Designing a minibinder against a TonB C-terminal domain

The target is a TonB C-terminal domain-containing protein from Oxalobacteraceae, and this sequence may be just one domain of it: MERTPPRTPAAIQLAANIDAYKSLAAQQIMAANGAYTFNGRLPPLLPAIVVLDLSVGPDGELKSVRVHRSRDSEASAAALAAVRRVQELFPPAAHLMHRHARTFDFSETFLFNEQYRFQLRTLSGPQ

The binder is a helical protein of 64 residues that starts as: MITEREFVRKNAPEIVRLLNEAFDAIDKSKDERTKEELLDIILYSKNYRELARKLRRKLRELKQ

The site on the target combines a greasy loop, Leu42 to Leu46, with nonpolar strand residues including Ile49 and Leu111, bordered by Arg69, Arg71, Glu114 and Arg121. The binder lays its first helix along target Pro44 and toward Arg121, its second beside Arg69, and Tyr48 of its third against Leu45. All structures and binding outcomes here come from computer prediction, and none has been measured. Mutations are always in the binder, and each variant is compared with the template, the best design so far.

The first variant combines Leu19 to Trp, Asn20 to His and Leu43 to Phe, and comes out behind in the prediction. Trp19 settles against target Leu42, Leu46 and Leu111, His20 adds target Gly125, and Phe43 extends to target Val51 and Ser70. However, binder Ile15 and Val16 leave target Pro44, and binder Phe23 leaves target Leu111. The larger side chains may gain their contacts at their neighbours' expense.

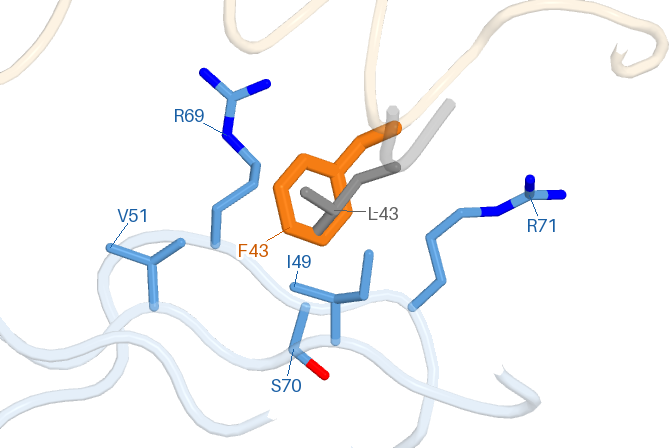
Leu43 to Phe beside target Ile49, Val51 and Arg69 to Arg71, with the old side chain gray, the new one orange and target residues blue. The close-ups each come from a single predicted structure, whose polar contacts are dashed; only those that persist from model to model count as bonds in the text.

With Leu19 to Trp, Asp27 to Glu and Leu43 to Phe, predicted affinity falls. Both new rings find nonpolar partners, but Glu27 loses the salt bridge that Asp27 makes with target Arg121 and only grazes target Lys22. Binder Ile15 also slips off target Pro44, and binder Tyr44 off target Arg69.

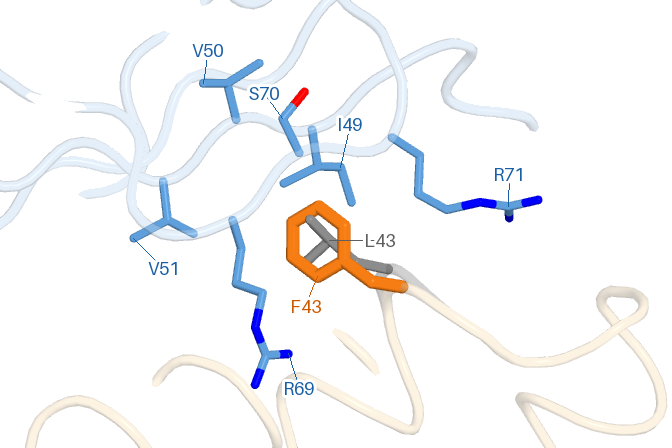
Leu43 to Phe among target Ile49 to Val51 and Arg69 to Arg71.

Combining Ile15 to Leu, Asp27 to Glu and Leu43 to Phe makes the binder much less likely to bind, by the model. The original residues touch target Pro44, Arg121 and Ile49 respectively. Each mutation keeps its chemical class, yet the variant has no reliable placement, so contacts cannot explain the drop.

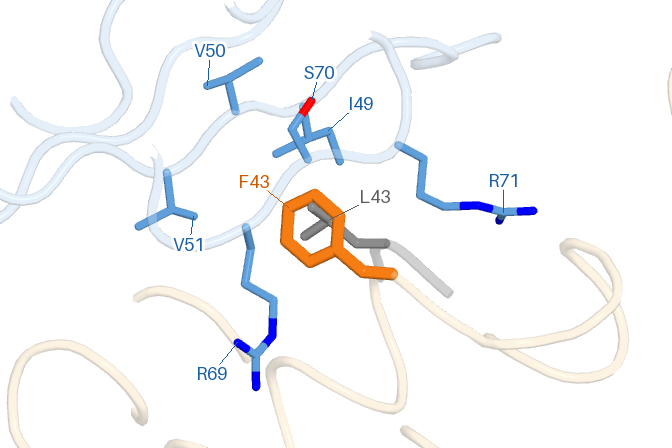
Leu43 to Phe, shown with target Ile49 to Val51 and Arg69 to Arg71.

Asn20 to His with Leu43 to Phe is predicted to be harmful. In the template, Asn20 rests against target Pro126 and Leu43 against target Ile49 and Arg69. The model is unsure where this variant sits, leaving the cause open.

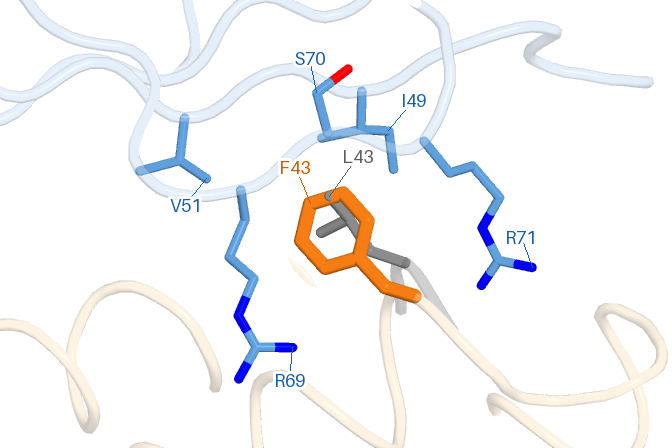
Leu43 to Phe near target Ile49, Val51, Arg69, Ser70 and Arg71.

Phe23 to Tyr and Glu36 to Lys together come out far behind in the prediction, with no dependable binding position. Phe23 normally lies against target Leu111 and Arg121, where an added hydroxyl may lack a partner. Glu36 hydrogen bonds to target His68 and pairs with target Arg69, which a lysine would probably repel. Either mutation could be responsible.

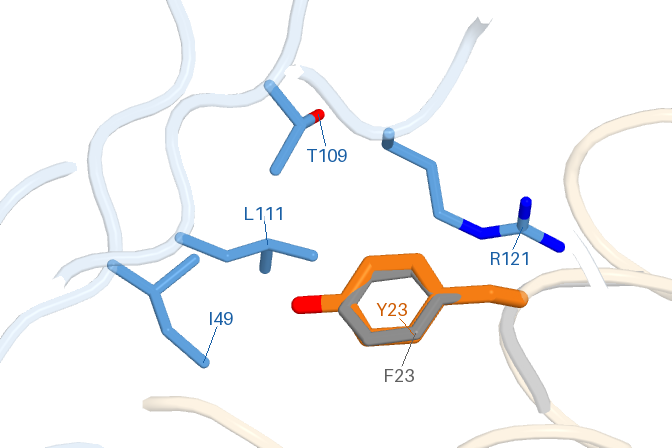
Phe23 to Tyr, laid onto the template's pose, with target Ile49, Thr109, Leu111 and Arg121.

Predicted affinity falls for Asp24 to Tyr with Tyr48 to Trp. Asp24 only brushes target Arg121 and Pro126, whereas Tyr48 leans on target Leu45 and hydrogen bonds to the backbone of target Leu46. The bulkier tryptophan might not reproduce that geometry, but the variant's placement is too uncertain to tell.

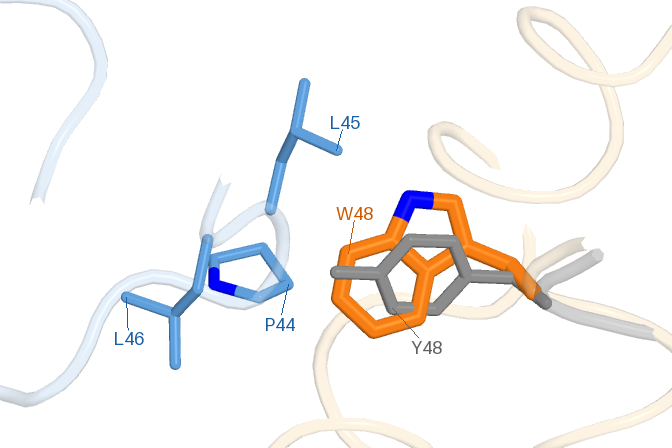
Tyr48 to Trp, laid onto the template's pose, beside target Pro44, Leu45 and Leu46.

Pro13 to Glu with Leu19 to Trp comes out far ahead in the prediction, and this variant becomes the template. Leu19 hardly reaches the target's greasy loop. Trp19 nestles against target Leu42, Pro44, Leu46 and Ile49 and hydrogen bonds to the backbone of Pro44, making use of both the broad face and the NH of its indole ring.

Position 13 makes no steady target contact before or after. The earlier Trp19 variants, however, lack that hydrogen bond and lose contacts along the first helix. Removing a proline may let the helix present the tryptophan better, although those variants carry other mutations too, so the credit cannot be divided.

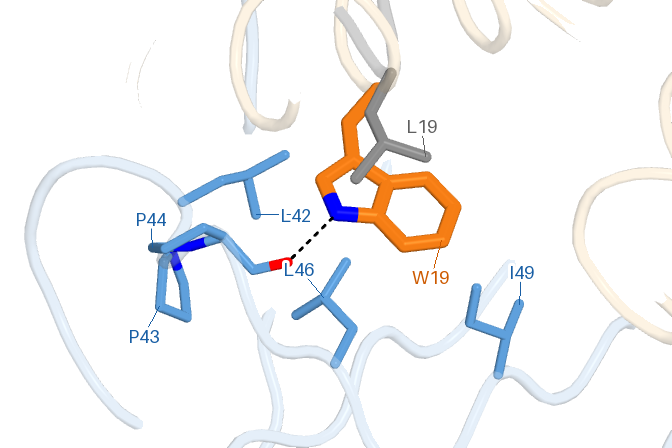
Leu19 to Trp among target Leu42, Pro43, Pro44, Leu46 and Ile49.

Asp24 to His with Tyr48 to Ile is predicted to be very harmful, and the model finds no convincing complex. Asp24 has only a marginal contact with target Arg121. Isoleucine has no side-chain donor to keep Tyr48's hydrogen bond to target Leu46, which makes it the more plausible cause.

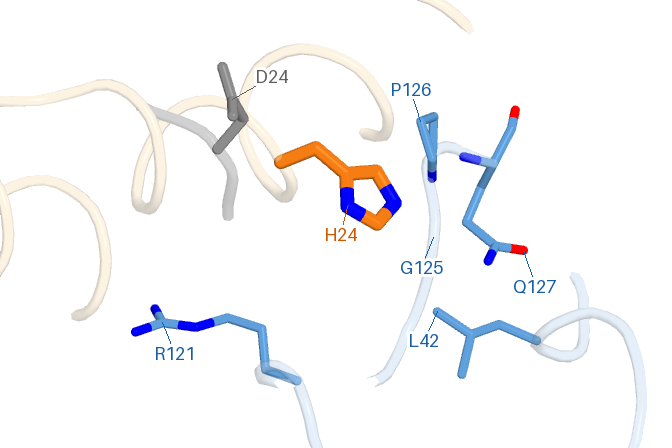
Asp24 to His near target Leu42, Arg121 and Gly125 to Gln127.

A variant with Asn20 to Asp and Tyr48 to His is much less likely to bind, by the model. Locally it looks sound: Asp20 stays against target Pro126 and hydrogen bonds to the backbone of target Gln127, while His48 keeps the bond to target Leu46. Elsewhere, binder Glu36 loses its links to target His68 and Arg69, which may outweigh those contacts.

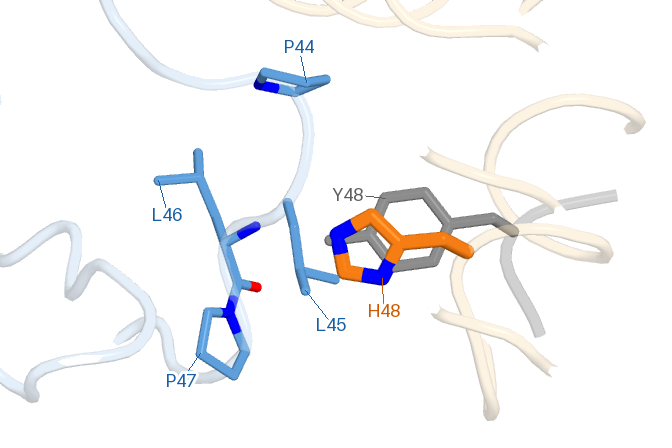
Tyr48 to His beside target Pro44, Leu45, Leu46 and Pro47.

Ile15 to Leu, Asp27 to Glu and Leu43 to Phe, now on the template carrying Glu13 and Trp19, raise predicted affinity and are carried forward. Leu15 stays on target Pro44, and Glu27 keeps the salt bridge to target Arg121. Phe43 retains leucine's contacts, including a backbone hydrogen bond to target Arg71, and spreads onto target Val51 and Ser70. Binder Phe23 gains target Ile49 and binder Asp24 pairs with target Arg121, though binder Glu36 and Tyr44 let go of target His68 and Arg71 respectively.

These same mutations fare very poorly in the prediction on the starting design. Perhaps the improved first helix now holds the binder where they can fit. A mutation's value depends on its background.

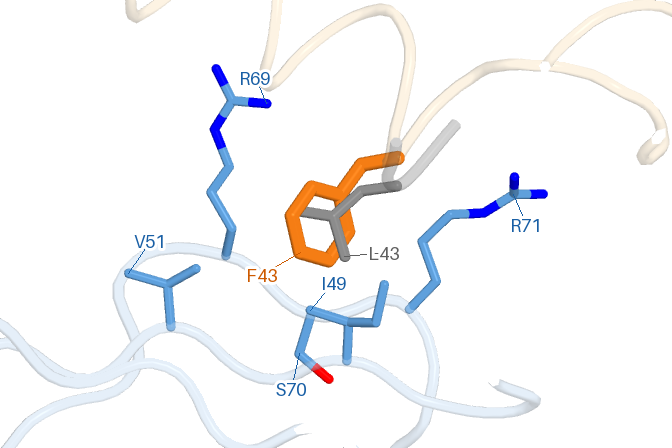
Leu43 to Phe against target Ile49, Val51, Arg69, Ser70 and Arg71.

Arg5 to Glu with Val16 to Ala sends predicted affinity sharply down. The charge reversal removes the salt bridge to target Glu114, and the small alanine leaves target Pro44, merely grazing target Gln127. Binder Phe23 picks up target Thr109, but binder Trp19 loses target Leu42 and binder Asp24 loses target Arg121, suggesting that the helix shifts.

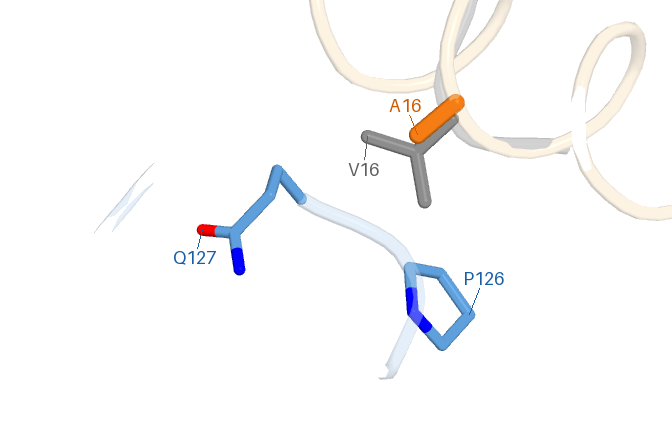
Val16 to Ala near target Pro126 and Gln127, with the old binder laid onto the new pose.

Arg5 to Glu with Asn20 to Gln comes out behind in the prediction. The bridge to target Glu114 disappears again. In this template Asn20 hydrogen bonds to target Arg121, and the longer glutamine gives that up for glancing contact with target Leu42 and Arg121. The milder drop hints that Val16 matters in the preceding variant.

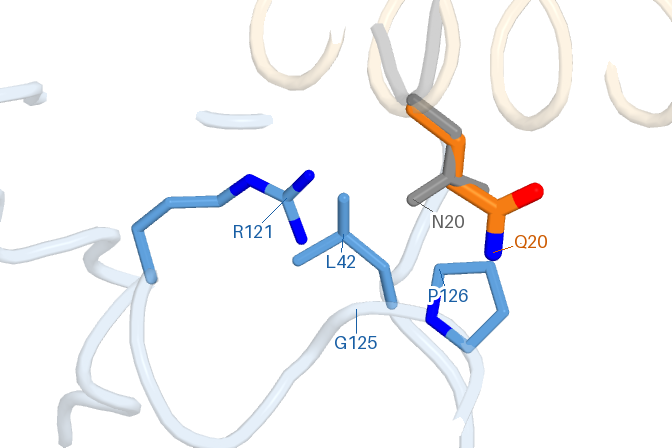
Asn20 to Gln among target Leu42, Arg121, Gly125 and Pro126.

Asn20 to His with Tyr44 to Asp is predicted to be helpful, giving a new template. His20 trades the bond to target Arg121 for one to the backbone of target Ser124, and its ring lies against target Leu42, Gly125 and Pro126. Position 44 has little contact either way, though an acid may suit the nearby target arginines.

Binder Glu27 adds a salt bridge to target Lys22, binder Glu36 regains target His68, and binder Leu39 meets target Arg69, while binder Asp24 loses target Arg121. His20 also appears in earlier variants that come out behind, so its benefit may depend on the background or on Asp44.

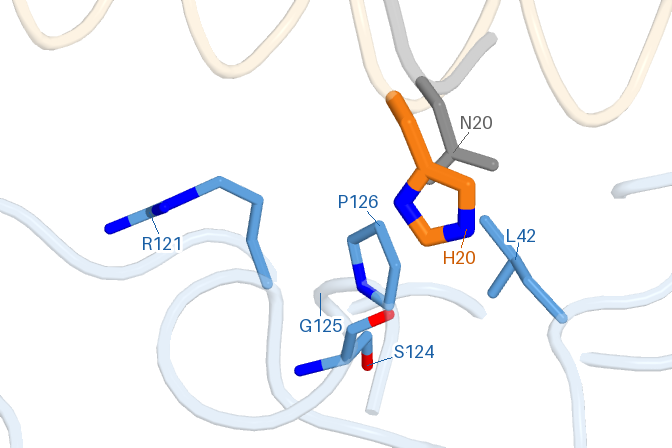
Asn20 to His among target Leu42, Arg121, Ser124, Gly125 and Pro126.

Leu15 to Val with Phe23 to Tyr leaves the binder far less likely to bind, by the model, and without a trustworthy placement. The shorter valine may not reach target Pro44. Phe23 is by now enclosed by target Ile49, Thr109, Leu111 and Arg121, so a hydroxyl could crowd it, consistent with the earlier Tyr23 variant.

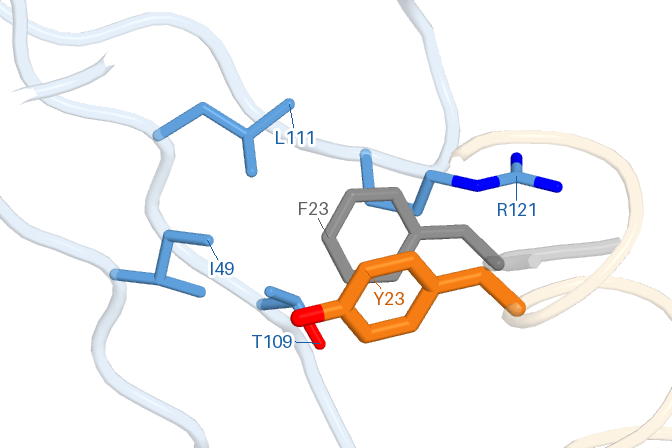
Phe23 to Tyr with target Ile49, Thr109, Leu111 and Arg121.

For Phe23 to Gln with Leu39 to Asn, predicted affinity falls steeply. Both mutations put polar amides in place of nonpolar side chains, one in the patch around target Leu111 and one against target Arg69. Lost hydrophobic contact is a reasonable guess, since the model cannot settle on a complex.

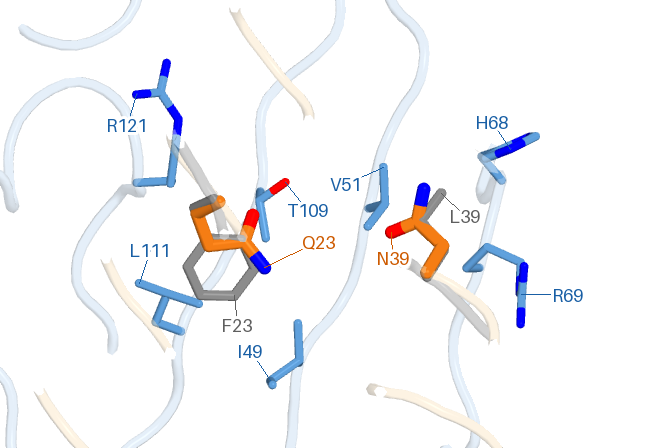
Phe23 to Gln and Leu39 to Asn, laid onto the template's pose, with target Ile49, Val51, His68, Arg69, Thr109, Leu111 and Arg121.

Ala12 to Val, Glu27 to Gln and Ile42 to Gln together are predicted to be strongly harmful. Valine may crowd target Pro44, where Ala12 sits. Gln27 cannot form salt bridges with target Lys22 and Arg121, although it would ease repulsion from nearby target Asp19. Ile42 only skims target Ile49 and Arg71. With the variant's position uncertain, the causes cannot be separated.

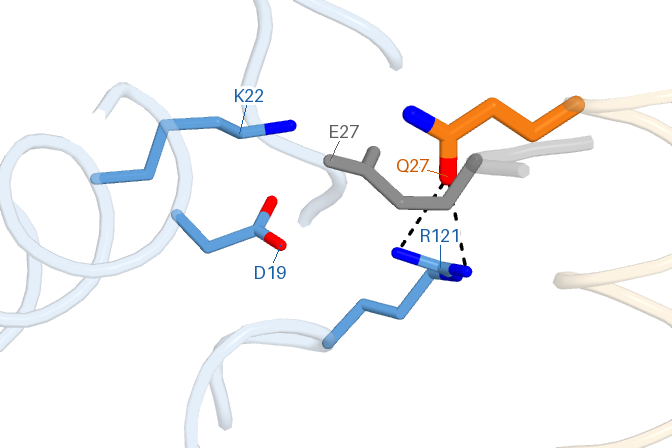
Glu27 to Gln near target Asp19, Lys22 and Arg121.

The best design overall carries Glu13, Leu15, Trp19, His20, Glu27, Phe43 and Asp44. It comes out far ahead of the start in the prediction, with a confidently modelled interface, and its sequence is: MITEREFVRKNAEELVRLWHEAFDAIEKSKDERTKEELLDIIFDSKNYRELARKLRRKLRELKQ

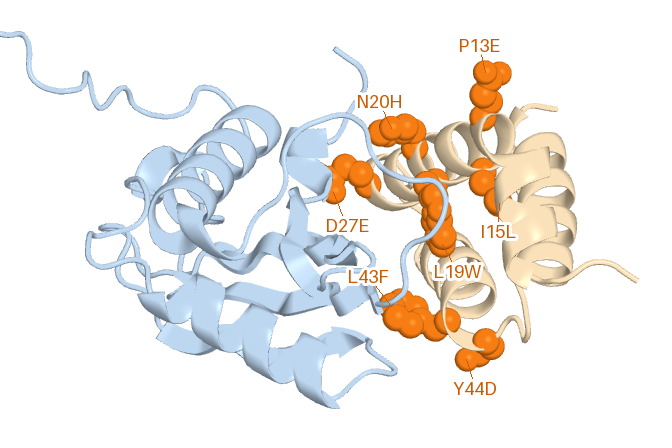
The final complex, with the target pale blue, the binder pale orange and side chains that differ from the start as orange spheres.

For this target, the predictions favor a nonpolar core built on the binder's first helix. Val8, Ala12, Leu15 and Val16 cover target Pro44, Trp19 fills the loop and bonds to its backbone, and Phe23 covers the patch around target Leu111. With Glu13 and Trp19 in place, there is room for His20 near target Pro126 and Phe43 over target Ile49 and Val51. Binder Leu39 lies against target Arg69, and tyrosine remains the preferred residue at binder position 48, bonding to target Leu46.

Around that core, the predictions favor complementary charges: binder Arg5 for target Glu114, Glu27 for target Lys22 and Arg121, and Glu36 and Asp40 for target Arg69. They disfavor variants that reverse or remove such charges, add polarity at position 23, shrink positions 15 or 16, or replace Tyr48. Because these mutations all come in combinations, each preference is an inference, and a new contact is best judged alongside what its neighbours lose.